# Engineering an antibody Fv against a DUF4248 protein

The target was a DUF4248 domain-containing protein from Bacteroidales, possibly a single domain of it: MKNVIFKTRAYGWQELAILYAPDLTPESAAKRLTAWVNVNPALPQALKVVGWRKGQRVLTPLQVKTIVDYIGEP

The starting binder was an antibody Fv with a heavy chain (HC) and a light chain (LC): VH: QVQLVQSGAEVKKPGSSVKVSCKASGYTFLLYIIHWVRQAPGQGLEWMGIIDLLEGKAYYNQRFKGRVTITADESTSTAYMELSSLRSEDTAVYYCARKAFPTGALDYWGQGTLVTVSS VL: DIVMTQTPLSLSVTPGQPASISCRSSQSLVLSEGIYALHWYLQKPGQSPQLLIYKASRRASGVPDRFSGSGSGTDFTLKISRVEAEDVGVYYCMQNLHNSGTFGQGTKLEIK

This is the structural model for those sequences.
């Protein structure tokens, strides 16, 4: 059997959050991803540099890579 | 240094209640979910429930039929598990553990608290 | 109400030999992108449990590469390529879908 490898592609915010926190509801997972992004001093700014806007529901592959580089793969 | 330090062992009579504490240090308490897990002597691990501090919600294993209450105090970085209507079958070591968001798994565990229920 | 079934419940292994532990769930543990809400823990004698493998196949920090996890859907496997004396203990799989949790019964690993 092959190991599952996380692919850096476009994701919805809730879609990505659920991969991190599979035991939460989509709404709760999304809130937690937001909290983890915001607690990292550099990550919100790094996301702005790659075009992220508050309230954005779908992330580009580069925005996903940016999150994963800071908090780890789901 | 991440630590989860639990309250000391307790001896209880059937029909009473116990409240086990779990004091967290070395990390931002609000960002992690706390799980409670117990282990009867010579037995496997049994999941009891969680507290999600961001949502202020607890979720429970239905097997306990409302006997478990899980709470937390953000100001002291302490989670609590209270088990009521104790029975001899509730004799076990009770663990708290934190769930890390990036892994989705229980990465740090408390030392365990032995609760003995005896007549 | 997800049931987790481990086999075998007990395993006696000569040092240096491989070991394999199966975990089966009563429901699919798959999430989007083939990521699974299935984790493996080791409880060494007299210790609290420790995380070995998360999301079916990812090794936790500090876990030797002789440990690997695989599987999909409902069937998961933990493998130890070469068992060492320090691997003695009880291995548990755990699911945590949808604000829940269930451990398997545990597999006791002993050295022959």
């Amino acid at each position: 059997m092959k190991n599952v490898i996380f692919k850096t592609r476009a994701y919805g915010w809730q879609e990505l959050a659920i991969l991190y926190a599979p035991d939460l509801t989509p709404e709760s997972a999304a809130k937690r991803l937001t909290a983890w992004v915001n607690v990292n001093p550099a990550l919100p700014q790094a996301l702005k540099v790659v075009g992220w806007r508050k309230g954005q529901r779908v992330l580009t592959p580069l925005q996903v890579k940016t999150i994963v580089d800071y908090i780890g793969e789901p | 240094q991440v630590q989860l330090v639990q309250s000391g062992a307790e001896v209880k009579k059937p029909g009473s209640s116990v409240k086990v504490s779990c004091k967290a240090s070395g990390y931002t308490f609000l960002l992690y979910i706390i799980h409670w897990v117990r282990q009867a002597p010579g037995q496997g691990l049994e999941w009891m429930g969680i507290i999600d501090l961001l949502e202020g919600k607890a979720y429970y294993n239905q097997r306990f039929k409302g006997r478990v209450t899980i709470t937390a105090d953000e100001s002291t970085s302490t989670a609590y598990m209270e088990l009521s209507s104790l029975r001899s079958e509730d004799t076990a070591v009770y663990y708290c553990a934190r769930k890390a968001f990036p892994t989705g798994a229980l990465d740090y565990w408390g030392q365990g608290t032995l609760v003995t229920v005896s007549s | 109400d997800i049931v987790m079934t481990q086999t075998p419940l007990s395993l006696s292994v000569t040092p240096g030999q491989p070991a394999s532990i199966s975990c089966r769930s009563s429901q699919s543990l798959v999430l989007s992108e083939g990521i699974y809400a299935l984790h493996w823990y080791l409880q060494k004698p007299g210790q609290s449990p420790q995380l070995l493998i998360y999301k079916a196949s990812r090794r936790a920090s500090g876990v030797p590469d002789r440990f690997s996890g695989s599987g999909s859907g409902t069937d998961f496997t933990l493998k130890i390529s070469r068992v060492e004396a320090e691997d003695v203990g009880v291995y548990y799989c755990m699911q945590n879908l949808h604000n829940s949790g269930t451990f398997g019964q545990g597999t006791k690993l002993e050295i022959k």

Numbering runs sequentially along each chain and follows no antibody scheme. Binder residues carry the prefix HC or LC, and residues without a prefix belong to the target.

The site centred on a target loop, A21 to T25, between helical stretches carrying L19 and Y20 on one side and S28, K31, R32 and W36 on the other. In the starting complex, the heavy chain covered the R32 helix, while the light chain met L19, the loop and the terminal P74.

All structures and outcomes described here were computed, not measured. Each variant was built on the best design so far, called the template, and compared with it.

## 1. LC S57G

With LC S57G, the binder was predicted to bind about equally well. This CDR-L2 serine had only grazed target N3 and V4, and glycine made no lasting contact, so the hydroxyl apparently contributed little. The starting design remained the template.

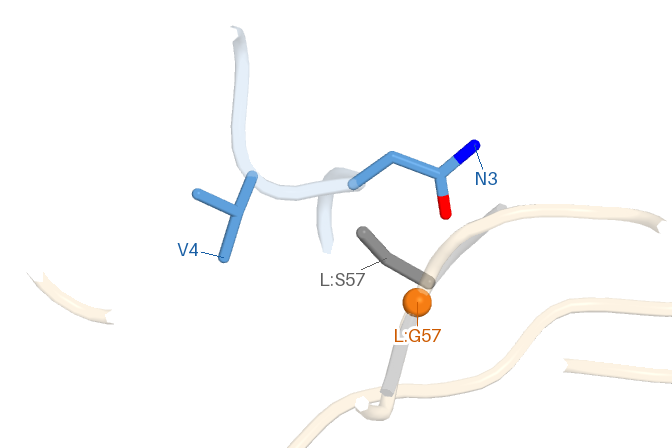
LC S57G near target N3 and V4, with the old side chain in gray, the new one in orange and target residues in blue. The close-ups each come from a single predicted structure, whose polar contacts are dashed; the text counts only contacts that most of the models share.

## 2. HC L30R

HC L30R rendered the modelled binder neither appreciably more nor less sticky. Leucine and arginine alike only brushed target R32 from CDR-H1, which may explain why a positive charge was tolerated there. The swap was not kept.

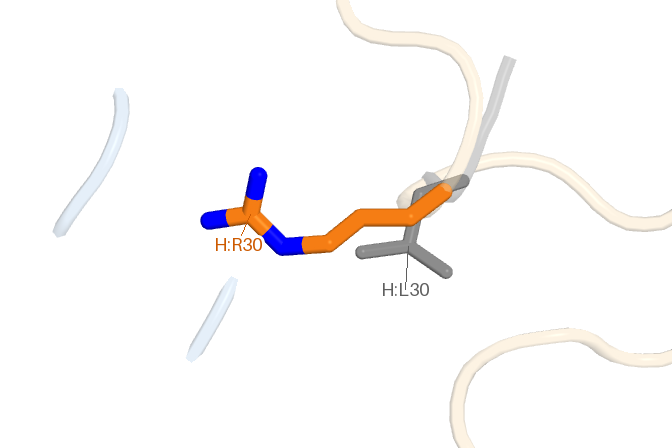
HC L30R, with no target residue near enough to be drawn.

## 3. LC K55M/N96Y

LC K55M/N96Y yielded a binder expected to grip about as firmly as the template. LC K55 had hydrogen-bonded to the backbone of L19 and rested against P74, whereas methionine, lacking a side-chain donor, merely skimmed P22. At LC 96, tyrosine lost the backbone hydrogen bond with D23.

The binder shifted, bringing HC F101 against L24 and LC L31 against D23, perhaps in compensation. Neither swap was retained.

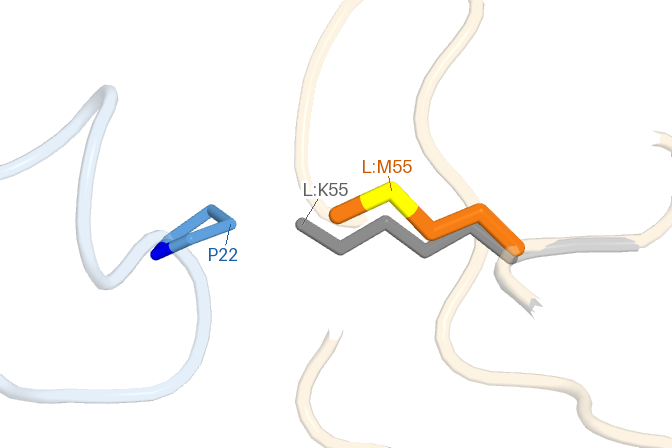
LC K55M near target P22, with the old binder superimposed on the new pose.

## 4. LC G34F/I35L

Predicted affinity following LC G34F/I35L turned out essentially unchanged. Both original CDR-L1 residues had lightly touched V4, with LC I35 also near F6 and L19. Their replacements settled against I5, and LC R58 gained a salt bridge to E73. Extra contact with these outlying residues seemed to offer little, and the template stood.

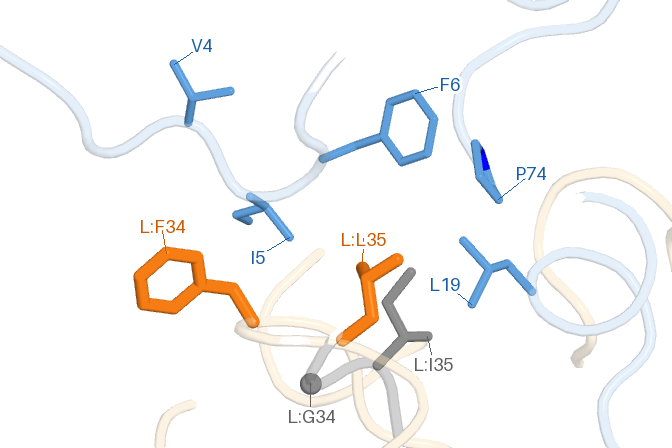
LC G34F/I35L with target V4, I5, F6, L19 and P74.

## 5. HC I33L

The binder bearing HC I33L was predicted to stick about as well as the template. Isoleucine in CDR-H1 had lain against both L24 and R32, while leucine, branched farther from the backbone, kept only R32. The position appeared to tolerate a change of shape, but the swap was not adopted.

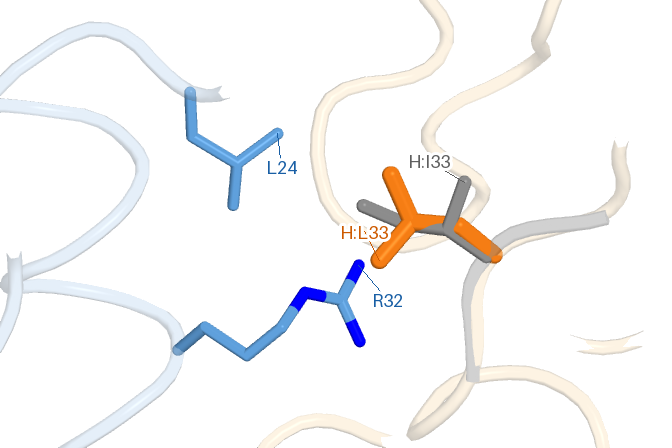
HC I33L beside target L24 and R32.

## 6. HC Y32I/E55W

When HC Y32I/E55W was made, the binder was predicted to bind worse. HC Y32 had leaned on W36, whereas isoleucine instead made a backbone hydrogen bond to R32. In CDR-H2, HC E55 had touched S28 and formed a salt bridge with K31. Tryptophan still reached K31 but could not complement its charge. Either the lost aromatic contact or the lost ion pair could have mattered, and both swaps were dropped.

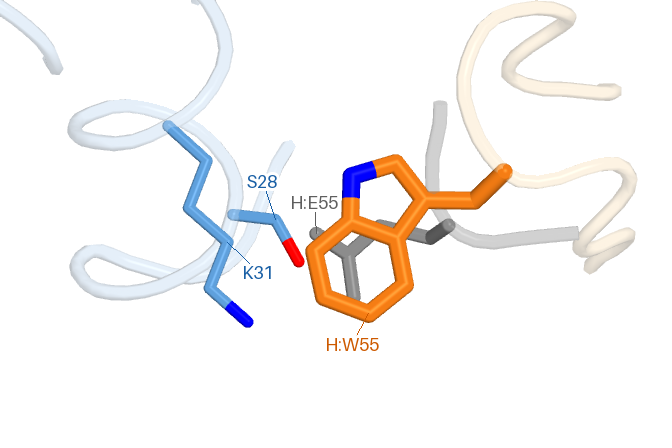
HC E55W beside target S28 and K31.

## 7. LC G34L

LC G34L left the binder about as sticky as before in the prediction. Glycine had grazed V4, and leucine made only glancing contact with V4 and I5. As in variant 4, hydrophobic bulk on this part of CDR-L1 brought no evident benefit, and the template was unchanged.

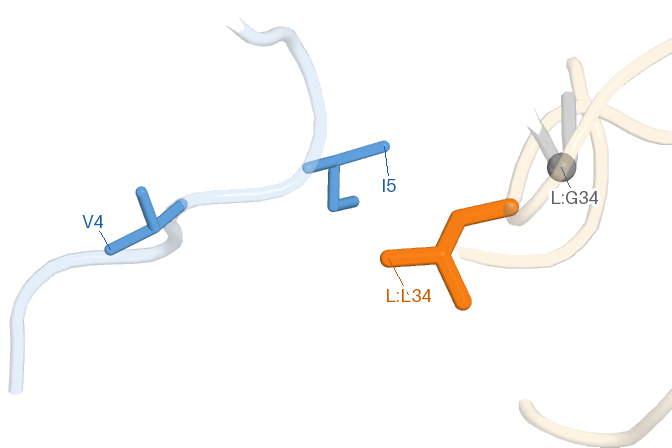
LC G34L near target V4 and I5.

## 8. HC F101Y/P102A and LC L31W/E33P

HC F101Y/P102A with LC L31W/E33P yielded a binder predicted to grip far less firmly. In the template, HC F101 of CDR-H3 had nestled among Y20, R32, L33, W36 and I71. HC P102 had met Y20 and LC L31 had met P22, while LC E33 had no stable partner.

The variant could not be placed reliably on the target, so its contacts were unknown. A hydroxyl in a largely nonpolar niche, a bulky ring at P22 or altered loop shapes from the proline swaps were all plausible causes. The set was discarded.

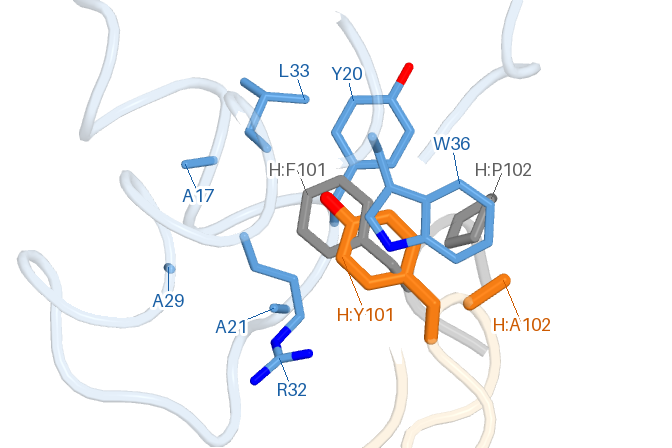
HC F101Y/P102A with target residues including Y20, R32, L33 and W36.

## 9. LC N99T

Computed affinity following LC N99T turned out much higher. The CDR-L3 asparagine had shared a backbone hydrogen bond with D23 and rested on L24, yet threonine only brushed D23. Elsewhere, the backbones of HC L30 and HC L54 gained hydrogen bonds to R32 and K31, respectively, and HC F101 lost I71.

The local contacts did not explain so large a gain, although a β-branched residue might have favored a better loop conformation. This variant became the template.

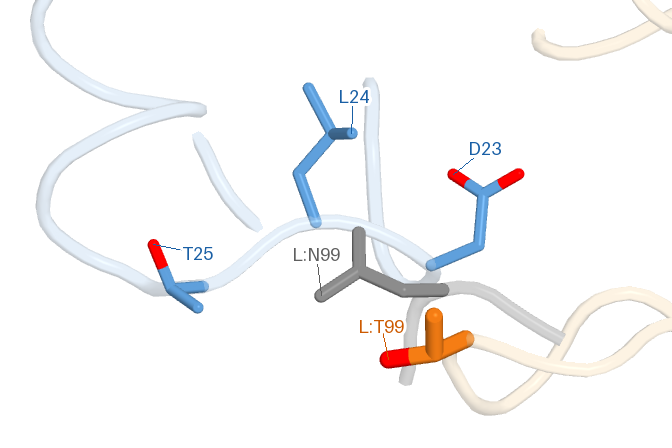
LC N99T beside target D23, L24 and T25.

## 10. LC E33F/H98L

The binder bearing LC E33F/H98L was expected to stick far worse than the new template. There, LC E33 had formed a salt bridge with K7, which phenylalanine exchanged for packing against E15 and L19. LC H98 had lightly touched P22 and D23, and leucine gained a backbone hydrogen bond with D23.

Meanwhile, HC L30 lost its bond to R32 and LC S32 left L19. The new contacts may have been poor substitutes for the old, but neither swap was tested alone. Both were rejected.

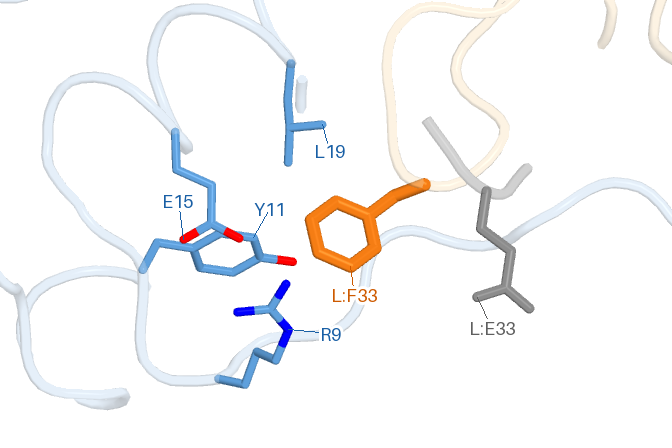
LC E33F with target R9, Y11, E15 and L19, the old binder overlaid on the new pose.

## 11. HC H35Y/P102F and LC K55E/T99K

With HC H35Y/P102F and LC K55E/T99K, the binder was predicted to bind far worse. HC 35 and LC 99 lost their faint contacts with D23, the new lysine merely skimming L24 and S28. Phenylalanine at HC 102 met Y20 as well as W36, the proline's partner in this template. The charge reversal at LC 55 traded L19 and P74 for a salt bridge with K2.

The binder moved, breaking CDR-H1 backbone hydrogen bonds to R32 and W36. That displacement may have outweighed the added contacts, and the template was kept.

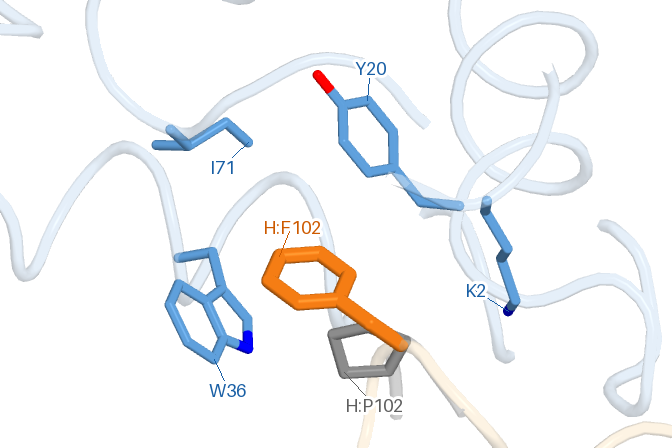
HC P102F with target K2, Y20, W36 and I71, the old binder overlaid on the new pose.

## 12. HC Y32F/I33M/D52Q and LC G34F

HC Y32F/I33M/D52Q with LC G34F rendered the modelled binder less sticky. HC 32 still met W36, HC 33 still met L24 and R32, and LC 34 went from grazing I5 to lying against I5 and K7. Neutral glutamine at HC 52 touched L24 but gave up the aspartate's salt bridge with R32. That loss was the likeliest cause, though it was not isolated. None of the swaps was kept.

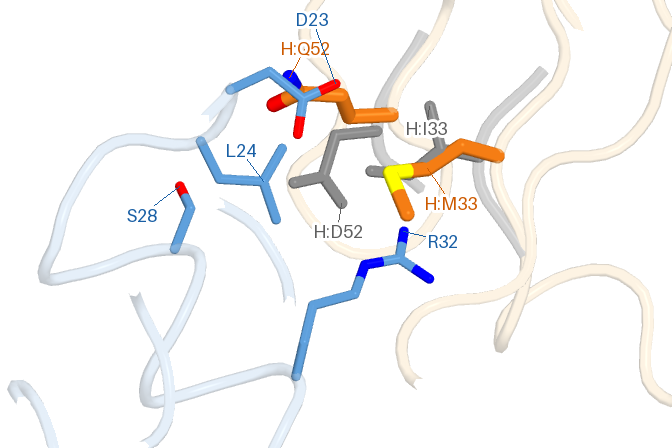
HC I33M/D52Q with target D23, L24, S28 and R32.

## 13. HC I33V/K99G

HC I33V/K99G yielded a binder predicted to grip more firmly than the template. Valine kept L24 but no longer rested on R32, and glycine in CDR-H3 surrendered the lysine's salt bridge with D23.

However, D23 gained a hydrogen bond from HC H35 and packed against both that histidine and HC I50. The smaller side chains may have let the target loop seat more closely, with another polar partner for its carboxylate. Both swaps were carried forward.

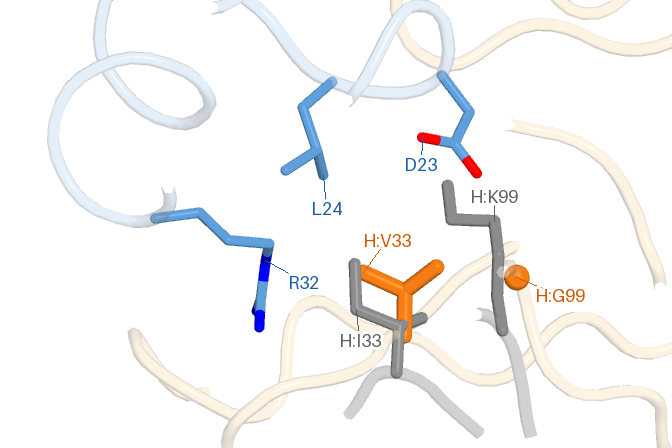
HC I33V/K99G with target D23, L24 and R32.

## 14. HC L53T/G99R/A100G/G104A

Predicted affinity following HC L53T/G99R/A100G/G104A turned out higher. Where glycine had scarcely reached D23, HC R99 formed a salt bridge with it, lay against A21 and hydrogen-bonded to the backbone of Y20. Arginine's broad guanidinium group can serve several acceptors at once, which perhaps offset its closeness to the positive R32.

HC A104 turned a glancing contact with P22 into packing, while HC 53 and HC 100 still only brushed R32 and Y20, respectively. The contacts pointed to HC R99 and HC A104 without proving either responsible. All four swaps entered the template.

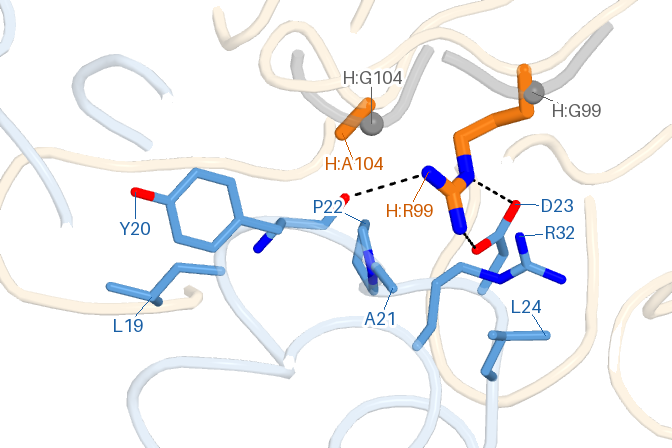
HC G99R/G104A with target L19 through L24 and R32.

## 15. HC V33D and LC T99R

The binder bearing HC V33D and LC T99R was predicted to stick about as well as the template. Aspartate replaced valine's packing on L24 and R32 with a salt bridge to R32, but it also sat near the negative D23, so attraction and repulsion may have cancelled. Arginine at LC 99 preserved what threonine did in this template, bonding backbone to backbone with D23 and lying against L24 and T25. The pair was not adopted.

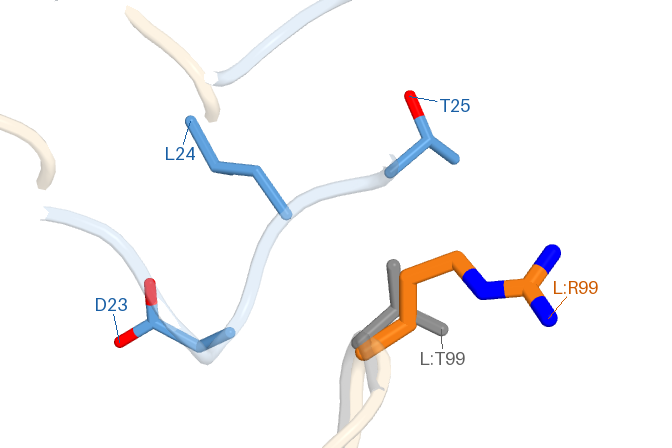
LC T99R beside target D23, L24 and T25.

## 16. LC S32M

When LC S32M was made, the binder was expected to bind about equally well. Methionine retained the serine's contact with L19 and extended to Y11. Once again, added nonpolar contact from CDR-L1 seemed to count for little, and the serine stayed.

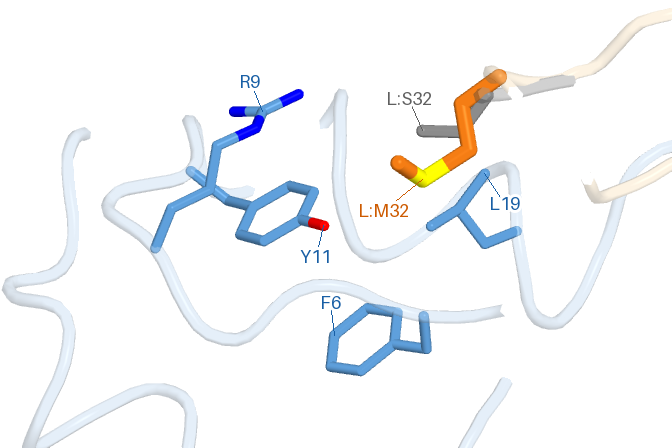
LC S32M with target F6, R9, Y11 and L19.

## 17. HC T53S and LC L31G

HC T53S with LC L31G rendered the binder less sticky in the prediction. Serine lost only a faint contact with R32, but glycine removed the leucine that had covered P22. HC V33 also parted from L24 and R32, and HC H35 lost its hydrogen bond to D23. LC L31 may therefore have helped hold the target loop against the heavy chain, although a role for the serine could not be excluded. The template was retained.

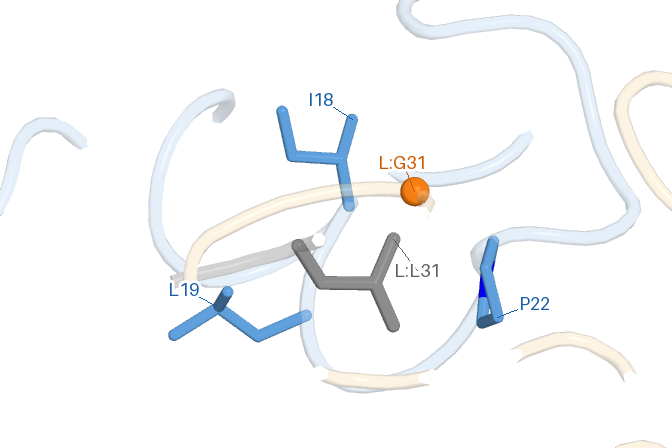
LC L31G with target I18, L19 and P22.

## 18. HC L30R/T53P and LC V30Q/H98G

HC L30R/T53P with LC V30Q/H98G yielded a binder computed to grip about as firmly as the template. HC 30 and LC 98 kept their hydrogen bonds to R32 and P22, respectively, presumably because these used the binder's backbone. HC 53 still only grazed R32, and LC 30 remained without a steady partner. The swaps were not carried forward.

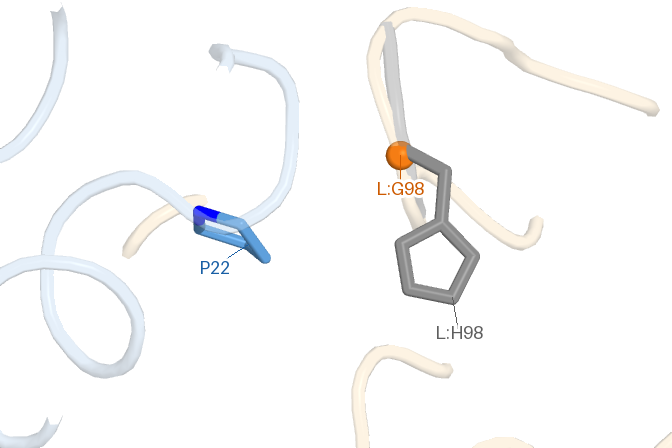
LC H98G beside target P22.

## The final design

The best design overall was variant 14: VH: QVQLVQSGAEVKKPGSSVKVSCKASGYTFLLYVIHWVRQAPGQGLEWMGIIDTLEGKAYYNQRFKGRVTITADESTSTAYMELSSLRSEDTAVYYCARRGFPTAALDYWGQGTLVTVSS VL: DIVMTQTPLSLSVTPGQPASISCRSSQSLVLSEGIYALHWYLQKPGQSPQLLIYKASRRASGVPDRFSGSGSGTDFTLKISRVEAEDVGVYYCMQNLHTSGTFGQGTKLEIK

It differed from the start by HC I33V/L53T/K99R/A100G/G104A and LC N99T. It was predicted to bind far better than the starting Fv, and its interface was modelled with confidence.

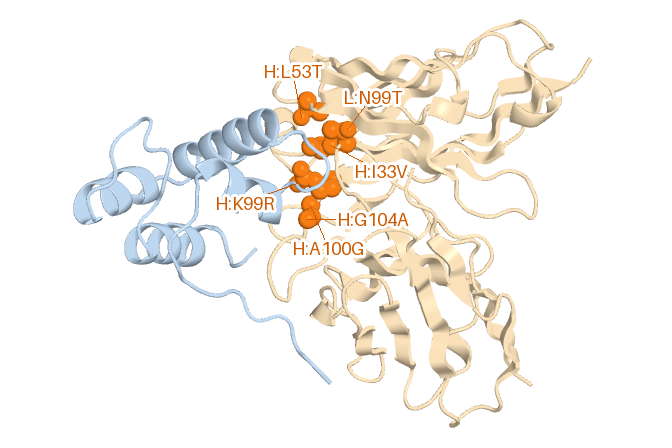
The whole final complex, with the target in pale blue, the binder in pale orange and side chains that differ from the start as orange spheres.

## What the target wanted from a binder

The predictions favored a close fit around the target loop. D23 was served by arginine at HC 99 and a hydrogen-bonding histidine at HC 35, while P22 was covered by nonpolar LC L31, LC A37 and HC A104. Compact valine at HC 33 and threonine at LC 99 met L24. That threonine gave the only gain traceable to a single swap, although both positions tolerated other residues.

Along the helices, the favored designs kept acidic HC D52 and HC E55 opposite R32 and K31. They also kept hydrophobic or aromatic side chains at HC L31, HC Y32, HC F101 and HC P102, around W36 and Y20. Side-chain identity seemed less important at HC 30, which bonded through its backbone, and extra hydrophobic bulk at LC 32 or LC 34 brought no predicted gain.

The predictions disfavored combinations that removed the acid at HC 52, HC 55 or LC 33, replaced LC L31, or altered HC F101 or HC P102. Each of those swaps came with others, so its individual cost remained uncertain, but the computed results favored leaving these residues in place while refining the fit around P22, D23 and L24.